Edits to a minibinder against a Thermoprotei transcriptional repressor

The target was a transcriptional repressor from Thermoprotei.

Target sequence: MEQSEYKKIIDVLKRKGHKITPQRLEIIRVILTERYKHPSLDEILNKVRQRVETVSFSTLYSTIMMLEELNMLKTFEHGGRMRVEADTSPHINIIDTETGKVIDLYDEKLIKEIINKIRSKIGKDVNKLMVNVIVY

Starting binder: MFIRVIFKIPDYGIDIFVDLDEDGEDIRLYIKGEDGEEELSPSSDAIKRLARRVYRRVVRVLR

Predicted structure:
């Protein structure tokens, strides 16, 4: 599962003409391995540097932005830190401000209903929808 | 407990905000876009109903 997703990302990068470097390979591996933990950029960098010590923050940041442009991950801000969501399956992010935790609620049926209703209300094609719930 | 449900539509730079009170009743609905913020009237019931469904699912998870 993770290996097939890893290969898929690499194939997309190759088709889009992006250079596949050892740094980018390890960044992608860590992002996928940690995808359910919503890691911050510094947490990802620390993990990546365990295998590829020379990776700079700028290399990490540019790789994250490139992957987000390709719709292969999402970024969001929580607790003053940019965090990475590599699971692009339809889900709802629940952000509990009291605990600081982010919980993924998977309900594909509900998400599809939301997309369909929004399409009908705005009269435009909606390809990408994020549902965030902030609990105070 | 106060809950804010945000439907983010990146393709159009539109965020739809529904604020719900502790009973799951919507107290505000507004849209934020590049041109600013607009509060929607009660006639946007379909979006409010979606937010209440999200609320019920969230409450079940958080219990």
């Amino acid at each position: 599962m993770e290996q097939s997703e890893y290969k898929k990302i690499i194939d997309v990068l190759k088709r889009k003409g992006h250079k596949i470097t050892p740094q980018r390979l390890e960044i992608i591996r860590v992002i996928l391995t940690e995808r359910y933990k919503h890691p911050s950029l510094d947490e990802i960098l620390n993990k990546v540097r365990q295998r590829v010590e020379t990776v700079s923050f700028s290399t990490l940041y540019s790789t994250i932005m490139m992957l987000e442009e390709l719709n292969m991950l999402k970024t969001f801000e929580h607790g003053g830190r940019m965090r990475v969501e590599a699971d692009t399956s339809p889900h709802i992010n629940i952000i509990d401000t009291e605990t600081g935790k982010v919980i993924d609620l998977y309900d594909e049926k509900l998400i599809k209903e939301i997309i369909n209703k929004i399409r009908s209300k705005i009269g435009k094609d909606v390809n990408k929808l994020m549902v965030n719930v902030i609990v105070y | 407990m106060f809950i804010r449900v945000i439907f983010k539509i990146p393709d159009y730079g539109i965020d739809i905000f529904v604020d719900l009170d502790e009973d799951g009743e919507d107290i505000r609905l507004y849209i934020k876009g590049e041109d600013g913020e607009e509060e929607l009237s009660p006639s946007s019931d379909a979006i409010k109903r979606l937010a209440r469904r999200v609320y019920r699912r969230v409450v079940r998870v958080l219990r």

All structures and effects on binding were predicted by computation, and none was measured.

With Val5Ile, Tyr12Asn and Arg53Ala in the binder, the complex was predicted to be about as stable as before. Ile5 still rested against target Val133. Asn12 kept a hydrogen bond to the backbone of target Asp125 but lost the ring's packing on that residue and Ile122. Ala53 gave up a salt bridge to target Glu113, suggesting that this pair was dispensable. The starting binder remained the parent, the best design so far and the basis for further edits.

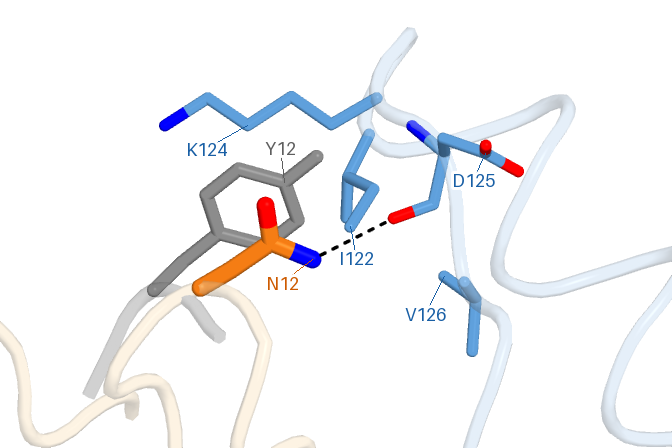
Tyr12Asn with target Ile122, Lys124, Asp125 and Val126, showing the old side chain in gray, the new in orange and target residues in blue. These views use one predicted model apiece and draw its polar contacts as dashes; only those that persist from model to model count as bonds in the text.

The Met1Ser and Leu50Pro variant was predicted to bind better, and became the parent. Ser1 lost methionine's contact with target Val135, while Pro50, in the binder's helix, lay against target Ile114 and Lys117 as leucine had. Binder Phe7, Ile14 and Ala46 gained contacts with target Leu129, Lys124 and Lys121, respectively. The compact proline may have let the surfaces settle together, though neither edit was tested alone.

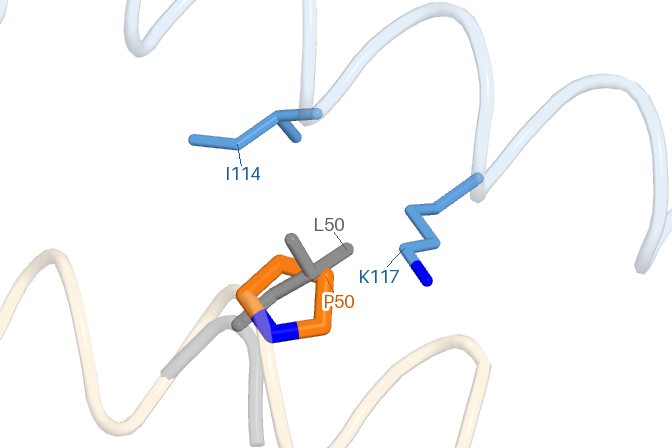
Leu50Pro with target Ile114 and Lys117.

Lys8Glu and Arg49Ser seemed to leave predicted affinity intact, and were not kept. Glu8, on the binder's first strand, preserved the backbone pairing with target Met130 and added a hydrogen bond to target Asn132. Ser49 removed a positive charge near target Lys117. Both changes looked chemically helpful, so the contacts did not explain the lack of gain.

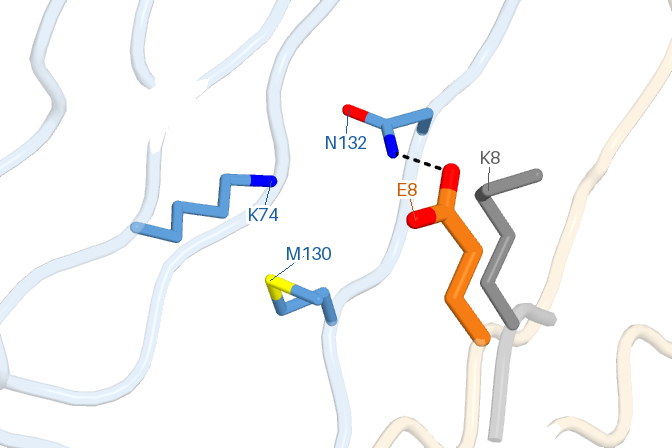
Lys8Glu with target Lys74, Met130 and Asn132.

After Ile6Tyr and Lys8Leu, the modelled binder held the target more loosely than the parent did. Both strand positions kept their backbone hydrogen bonds, to target Asn132 and Met130, and Tyr6 touched target Asn132 as well as Ile134. Nothing in these contacts accounted for the decline, and the edits were dropped.

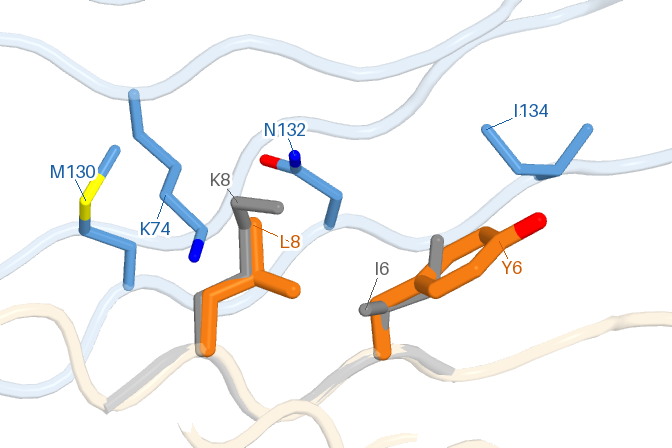
Lys8Leu and Ile6Tyr with target Lys74, Met130, Asn132 and Ile134, the parent laid onto the variant's pose.

For the Ile3Leu, Phe7His and Arg57Tyr variant, the prediction was much worse binding, with no reliable placement on the target. In the parent, Phe7 sat among target Ile114, Ile118, Leu129 and Val131, Arg57 paired with target Asp107, and Ile3 touched target Val135. A polar histidine in that hydrophobic patch and the loss of the charge pair were both plausible causes.

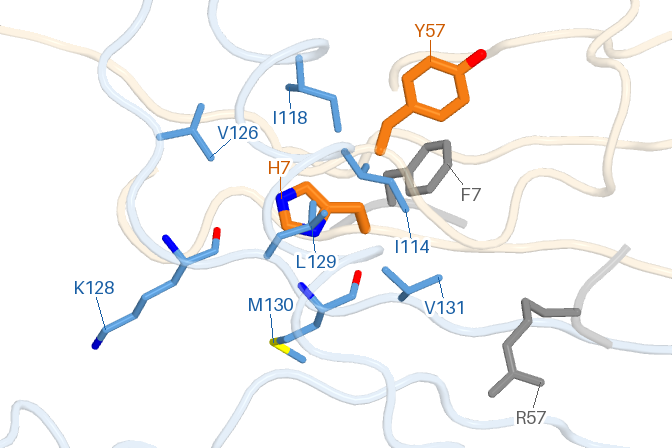
Arg57Tyr and Phe7His laid onto the parent's pose, with target Ile114, Ile118, Val126, Lys128, Leu129, Met130 and Val131.

Taken together, Ile3Met, Ser44Asp and Arg53Lys outperformed the parent in computed binding, and all three were carried forward. The longer Met3 reached target Val133 as well as Val135. In a binder loop, Asp44 formed a salt bridge with target Lys121, which serine had only grazed. Lys53 preserved arginine's contacts with target Leu110 and Glu113. The added packing and the new charge pair could each have contributed.

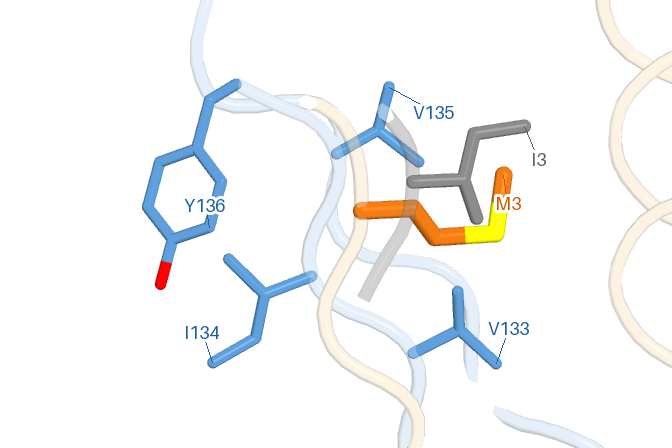
Ile3Met with target Val133, Ile134, Val135 and Tyr136.

Once the binder acquired Val5Gln, Phe7Asn and Ile14Gln, the complex was expected to be far less stable, and its arrangement was uncertain. The parent's Val5 had touched target Val133, Phe7 the patch around target Ile114, and Ile14 target Lys124. Amides are costly to bury without hydrogen-bond partners, so these edits probably undermined the nonpolar center of the interface.

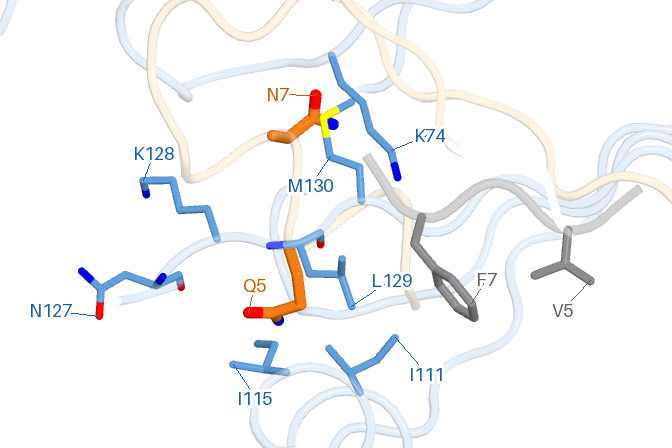
Phe7Asn and Val5Gln laid onto the parent's pose, with target Lys74, Ile111, Ile115, Asn127, Lys128, Leu129 and Met130.

The Ile14Leu, Leu40Ile and Asp44Gln variant bound worse in the prediction and was set aside. Leu14 left target Lys124 and only brushed target Ile122. Neither Ile40 nor Gln44 stayed in contact with target Lys121, and neutral glutamine could not replace the salt bridge. A weaker hold on these lysines was a likely reason.

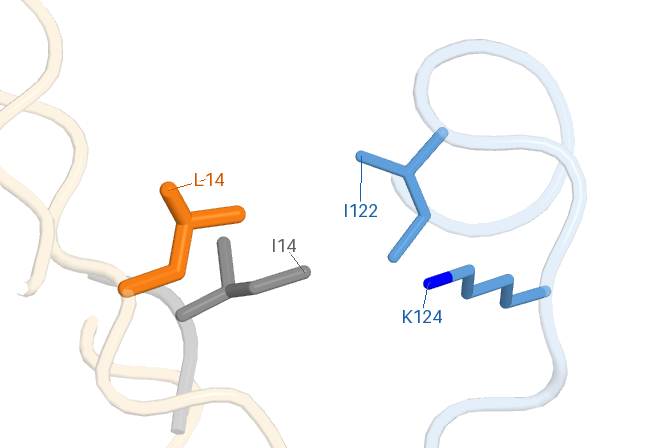
Ile14Leu with target Ile122 and Lys124.

Gly33Asp and Pro50Leu appeared to diminish computed affinity. Loop position 33 made no lasting target contact in either form. Leu50 added target Glu113 to its neighbors, but binder Phe7, Ile14 and Leu40 lost target Leu129, Lys124 and Lys121, respectively. This fitted the idea that proline allowed closer seating, although replacing the flexible glycine might also have mattered.

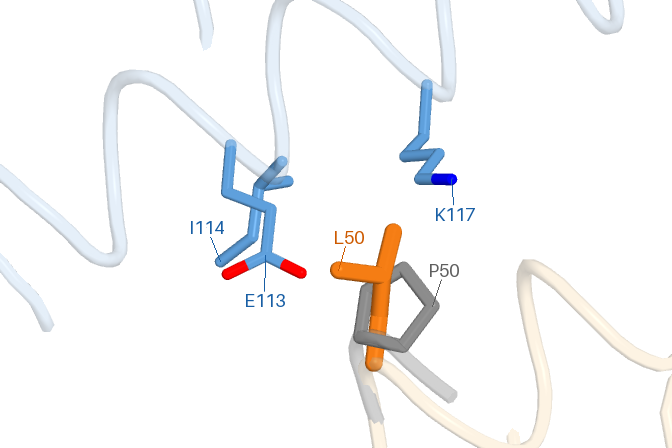
Pro50Leu with target Glu113, Ile114 and Lys117.

After Arg4Pro, Ile31Phe and Leu62Val, the binder was predicted to hold on far more loosely than the parent, and no dependable complex emerged. Arg4 had paired its backbone with target Ile134, and proline, which lacks an amide hydrogen, probably disturbed that strand. Shortening Leu62, which had met target Val135, or enlarging Ile31 near target Ile122 could have added to the damage.

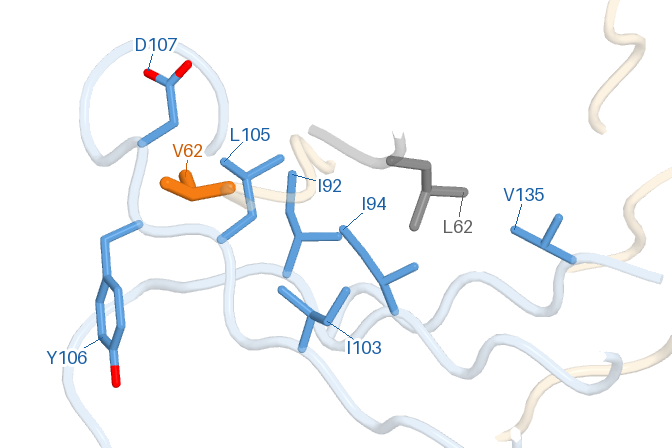
Leu62Val laid onto the parent's pose, with target Ile92, Ile94, Ile103, Leu105, Tyr106, Asp107 and Val135.

For Val5Ile with Pro10Leu, predicted binding came out about the same, so the parent stayed. Ile5 again met target Val133. Leu10 gained a backbone hydrogen bond to target Lys128, and binder Asp11 picked up target Val126 and Asn127. Losses elsewhere, including Phe7's contact with target Leu129 and Ile14's with target Lys124, may have offset these gains.

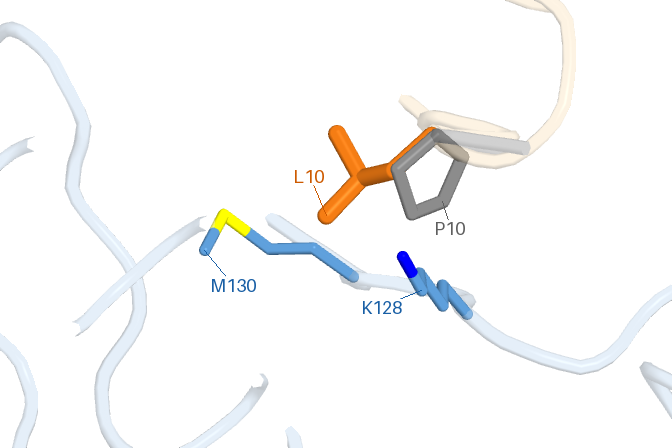
Pro10Leu with target Lys128 and Met130.

As a set, Phe2Tyr, Tyr12Leu and Pro50Met fell short of the parent in modelled binding. Tyr2 kept its backbone bond to target Tyr136. Leu12 lost the hydrogen bond to target Asp125 that both tyrosine and asparagine had made. Met50, like leucine, reached target Glu113 while binder Ile14 and Leu40 lost their contacts, again suggesting that bulk at position 50 was unhelpful.

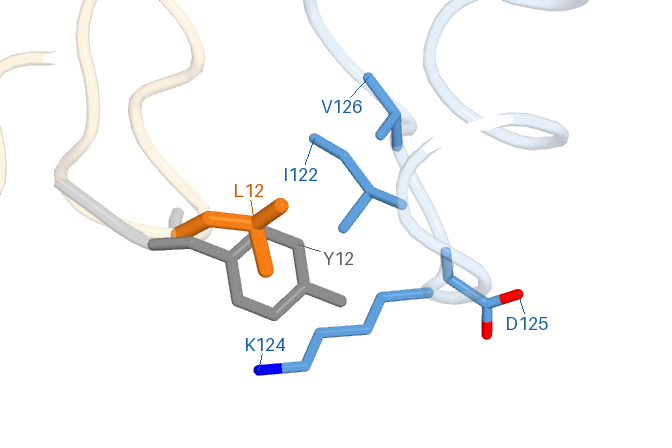
Tyr12Leu with target Ile122, Lys124, Asp125 and Val126.

With Val5Pro and Asp44Glu, the complex was predicted to be much less stable, and the binder could not be placed with confidence. Glutamate retained the charge that had paired with target Lys121, though on a longer side chain. The likelier cause was proline in the middle of the pairing strand, where valine and isoleucine had both fitted against target Val133.

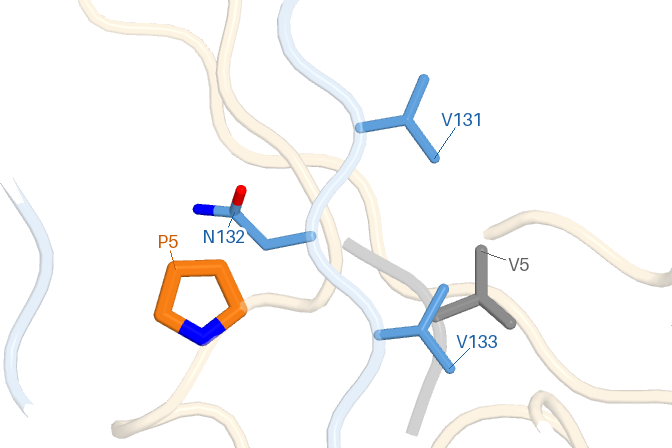
Val5Pro laid onto the parent's pose, with target Val131, Asn132 and Val133.

The Ile14Gln and Lys53Tyr variant was computed to bind worse. Gln14 lost contact with target Lys124, and Tyr53 stayed on target Leu110 but had no charge to offer target Glu113. Since the earlier Ala53 variant had tolerated losing that salt bridge, the polar residue at 14 or the bulky ring at 53 seemed a better explanation.

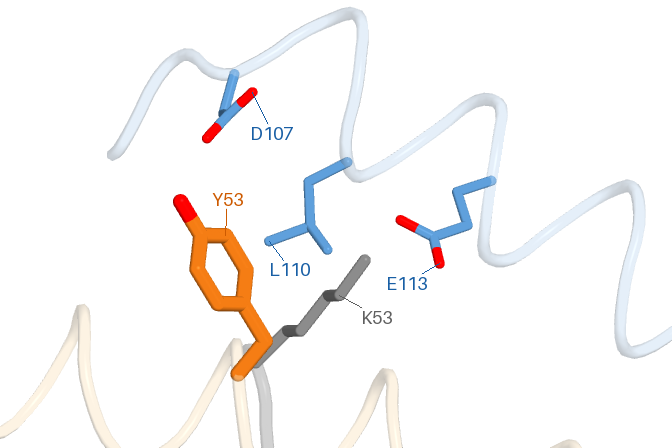
Lys53Tyr with target Asp107, Leu110 and Glu113.

Arg4Pro, Ile14Arg and Ile47Met seemed to cut predicted affinity sharply, leaving no trustworthy bound structure. Proline again probably interfered with backbone pairing at target Ile134. The parent's Ile14 and Ile47 had rested on target Lys124 and Lys121, so Arg14 may also have brought like charges together.

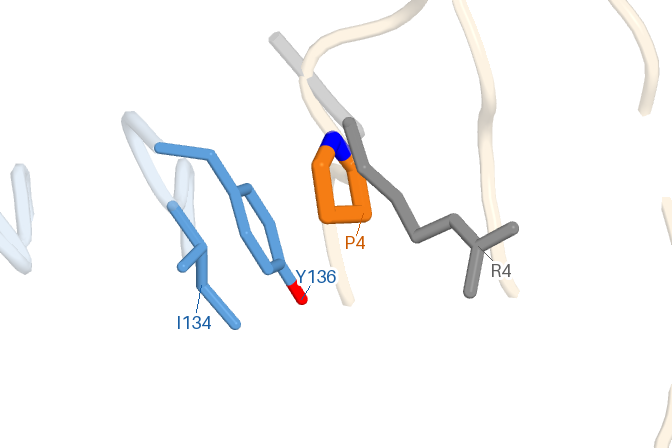
Arg4Pro with target Ile134 and Tyr136.

After Arg4Asn, Arg57Met and Val58Asn, the binder's computed grip was far looser than the parent's, and its position was unresolved. Met57 could not form a salt bridge with target Asp107, and Asn58 put a polar group where valine had met target Ile94 and Val133. Asn4 could in principle still pair with target Ile134, although asparagine is less suited to strands.

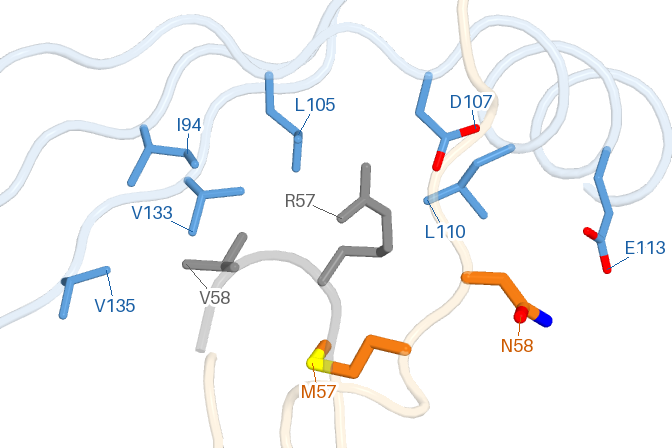
Arg57Met and Val58Asn laid onto the parent's pose, with target Ile94, Leu105, Asp107, Leu110, Glu113, Val133 and Val135.

For Lys8Phe, Leu40Val and Arg57Gly, the prediction was far worse binding, with the binder shifted on the target. Phe8 kept target Met130 and reached target Lys74, but the shorter Val40 no longer met target Lys121. Gly57 lost both the packing on target Leu105 and the salt bridge to target Asp107, which may have freed that end of the binder's helix.

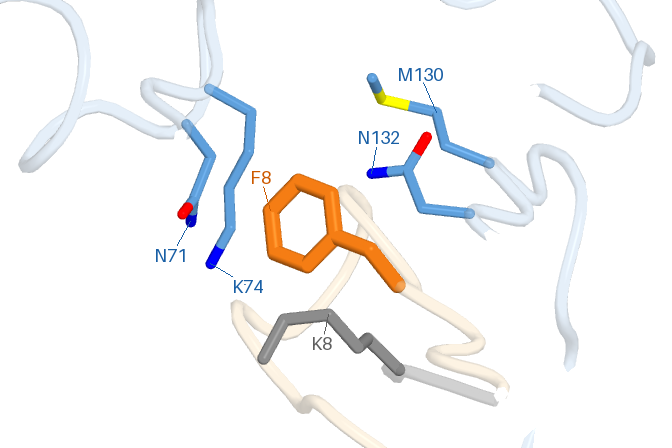
Lys8Phe with target Asn71, Lys74, Met130 and Asn132.

Together, Met3Val and Leu40Asp underperformed the parent in predicted binding. The shorter Val3 kept target Val135 but lost Val133. Asp40 made no stable contact despite being opposite in charge to target Lys121, suggesting that leucine had served by lying along the lysine's hydrocarbon stem.

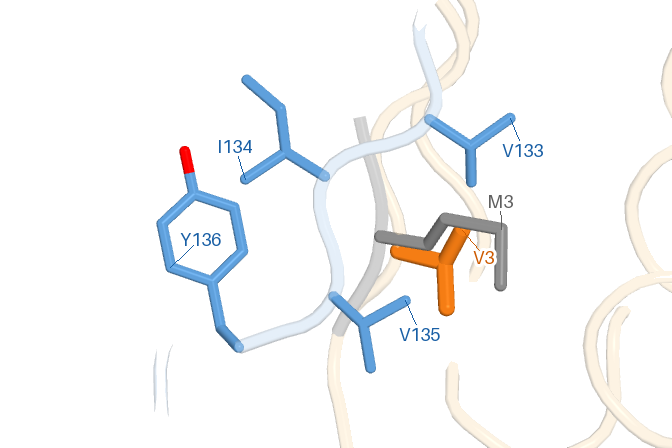
Met3Val with target Val133, Ile134, Val135 and Tyr136.

The best design overall carried Met1Ser, Ile3Met, Ser44Asp, Leu50Pro and Arg53Lys. It was predicted to bind far better than the starting binder, with a confidently modelled interface.

Final binder: SFMRVIFKIPDYGIDIFVDLDEDGEDIRLYIKGEDGEEELSPSDDAIKRPARKVYRRVVRVLR

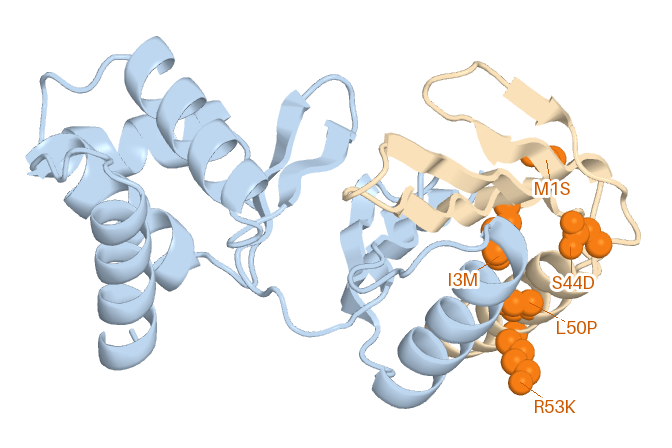
The whole final complex, with the target in pale blue, the binder in pale orange and side chains that differ from the start as orange spheres.

The predictions favored a binder whose first strand paired, through the backbone at positions 2, 4, 6 and 8, with target Tyr136, Ile134, Asn132 and Met130. Nonpolar side chains covered the adjoining surface: methionine at 3 and valine or isoleucine at 5 on target Val133, phenylalanine at 7 between the target's helix and strand, and Val58, Val61 and Leu62 on the target's strands. Around this core, the favored binder had Ile14 on target Lys124, Leu40 and an acidic Asp44 at target Lys121, a compact proline at 50, and a basic Arg57 at target Asp107. Position 12 accepted tyrosine or asparagine, both of which hydrogen-bonded to target Asp125, while the salt bridge at 53 appeared optional.

Because edits always came in groups, these preferences were inferences. The predictions argued most strongly against proline in the pairing strand, polar residues at binder positions 5, 7 and 58, and removal of Arg57, and more mildly against large hydrophobic side chains at 8 or 50 and loss of the contacts around target Lys121.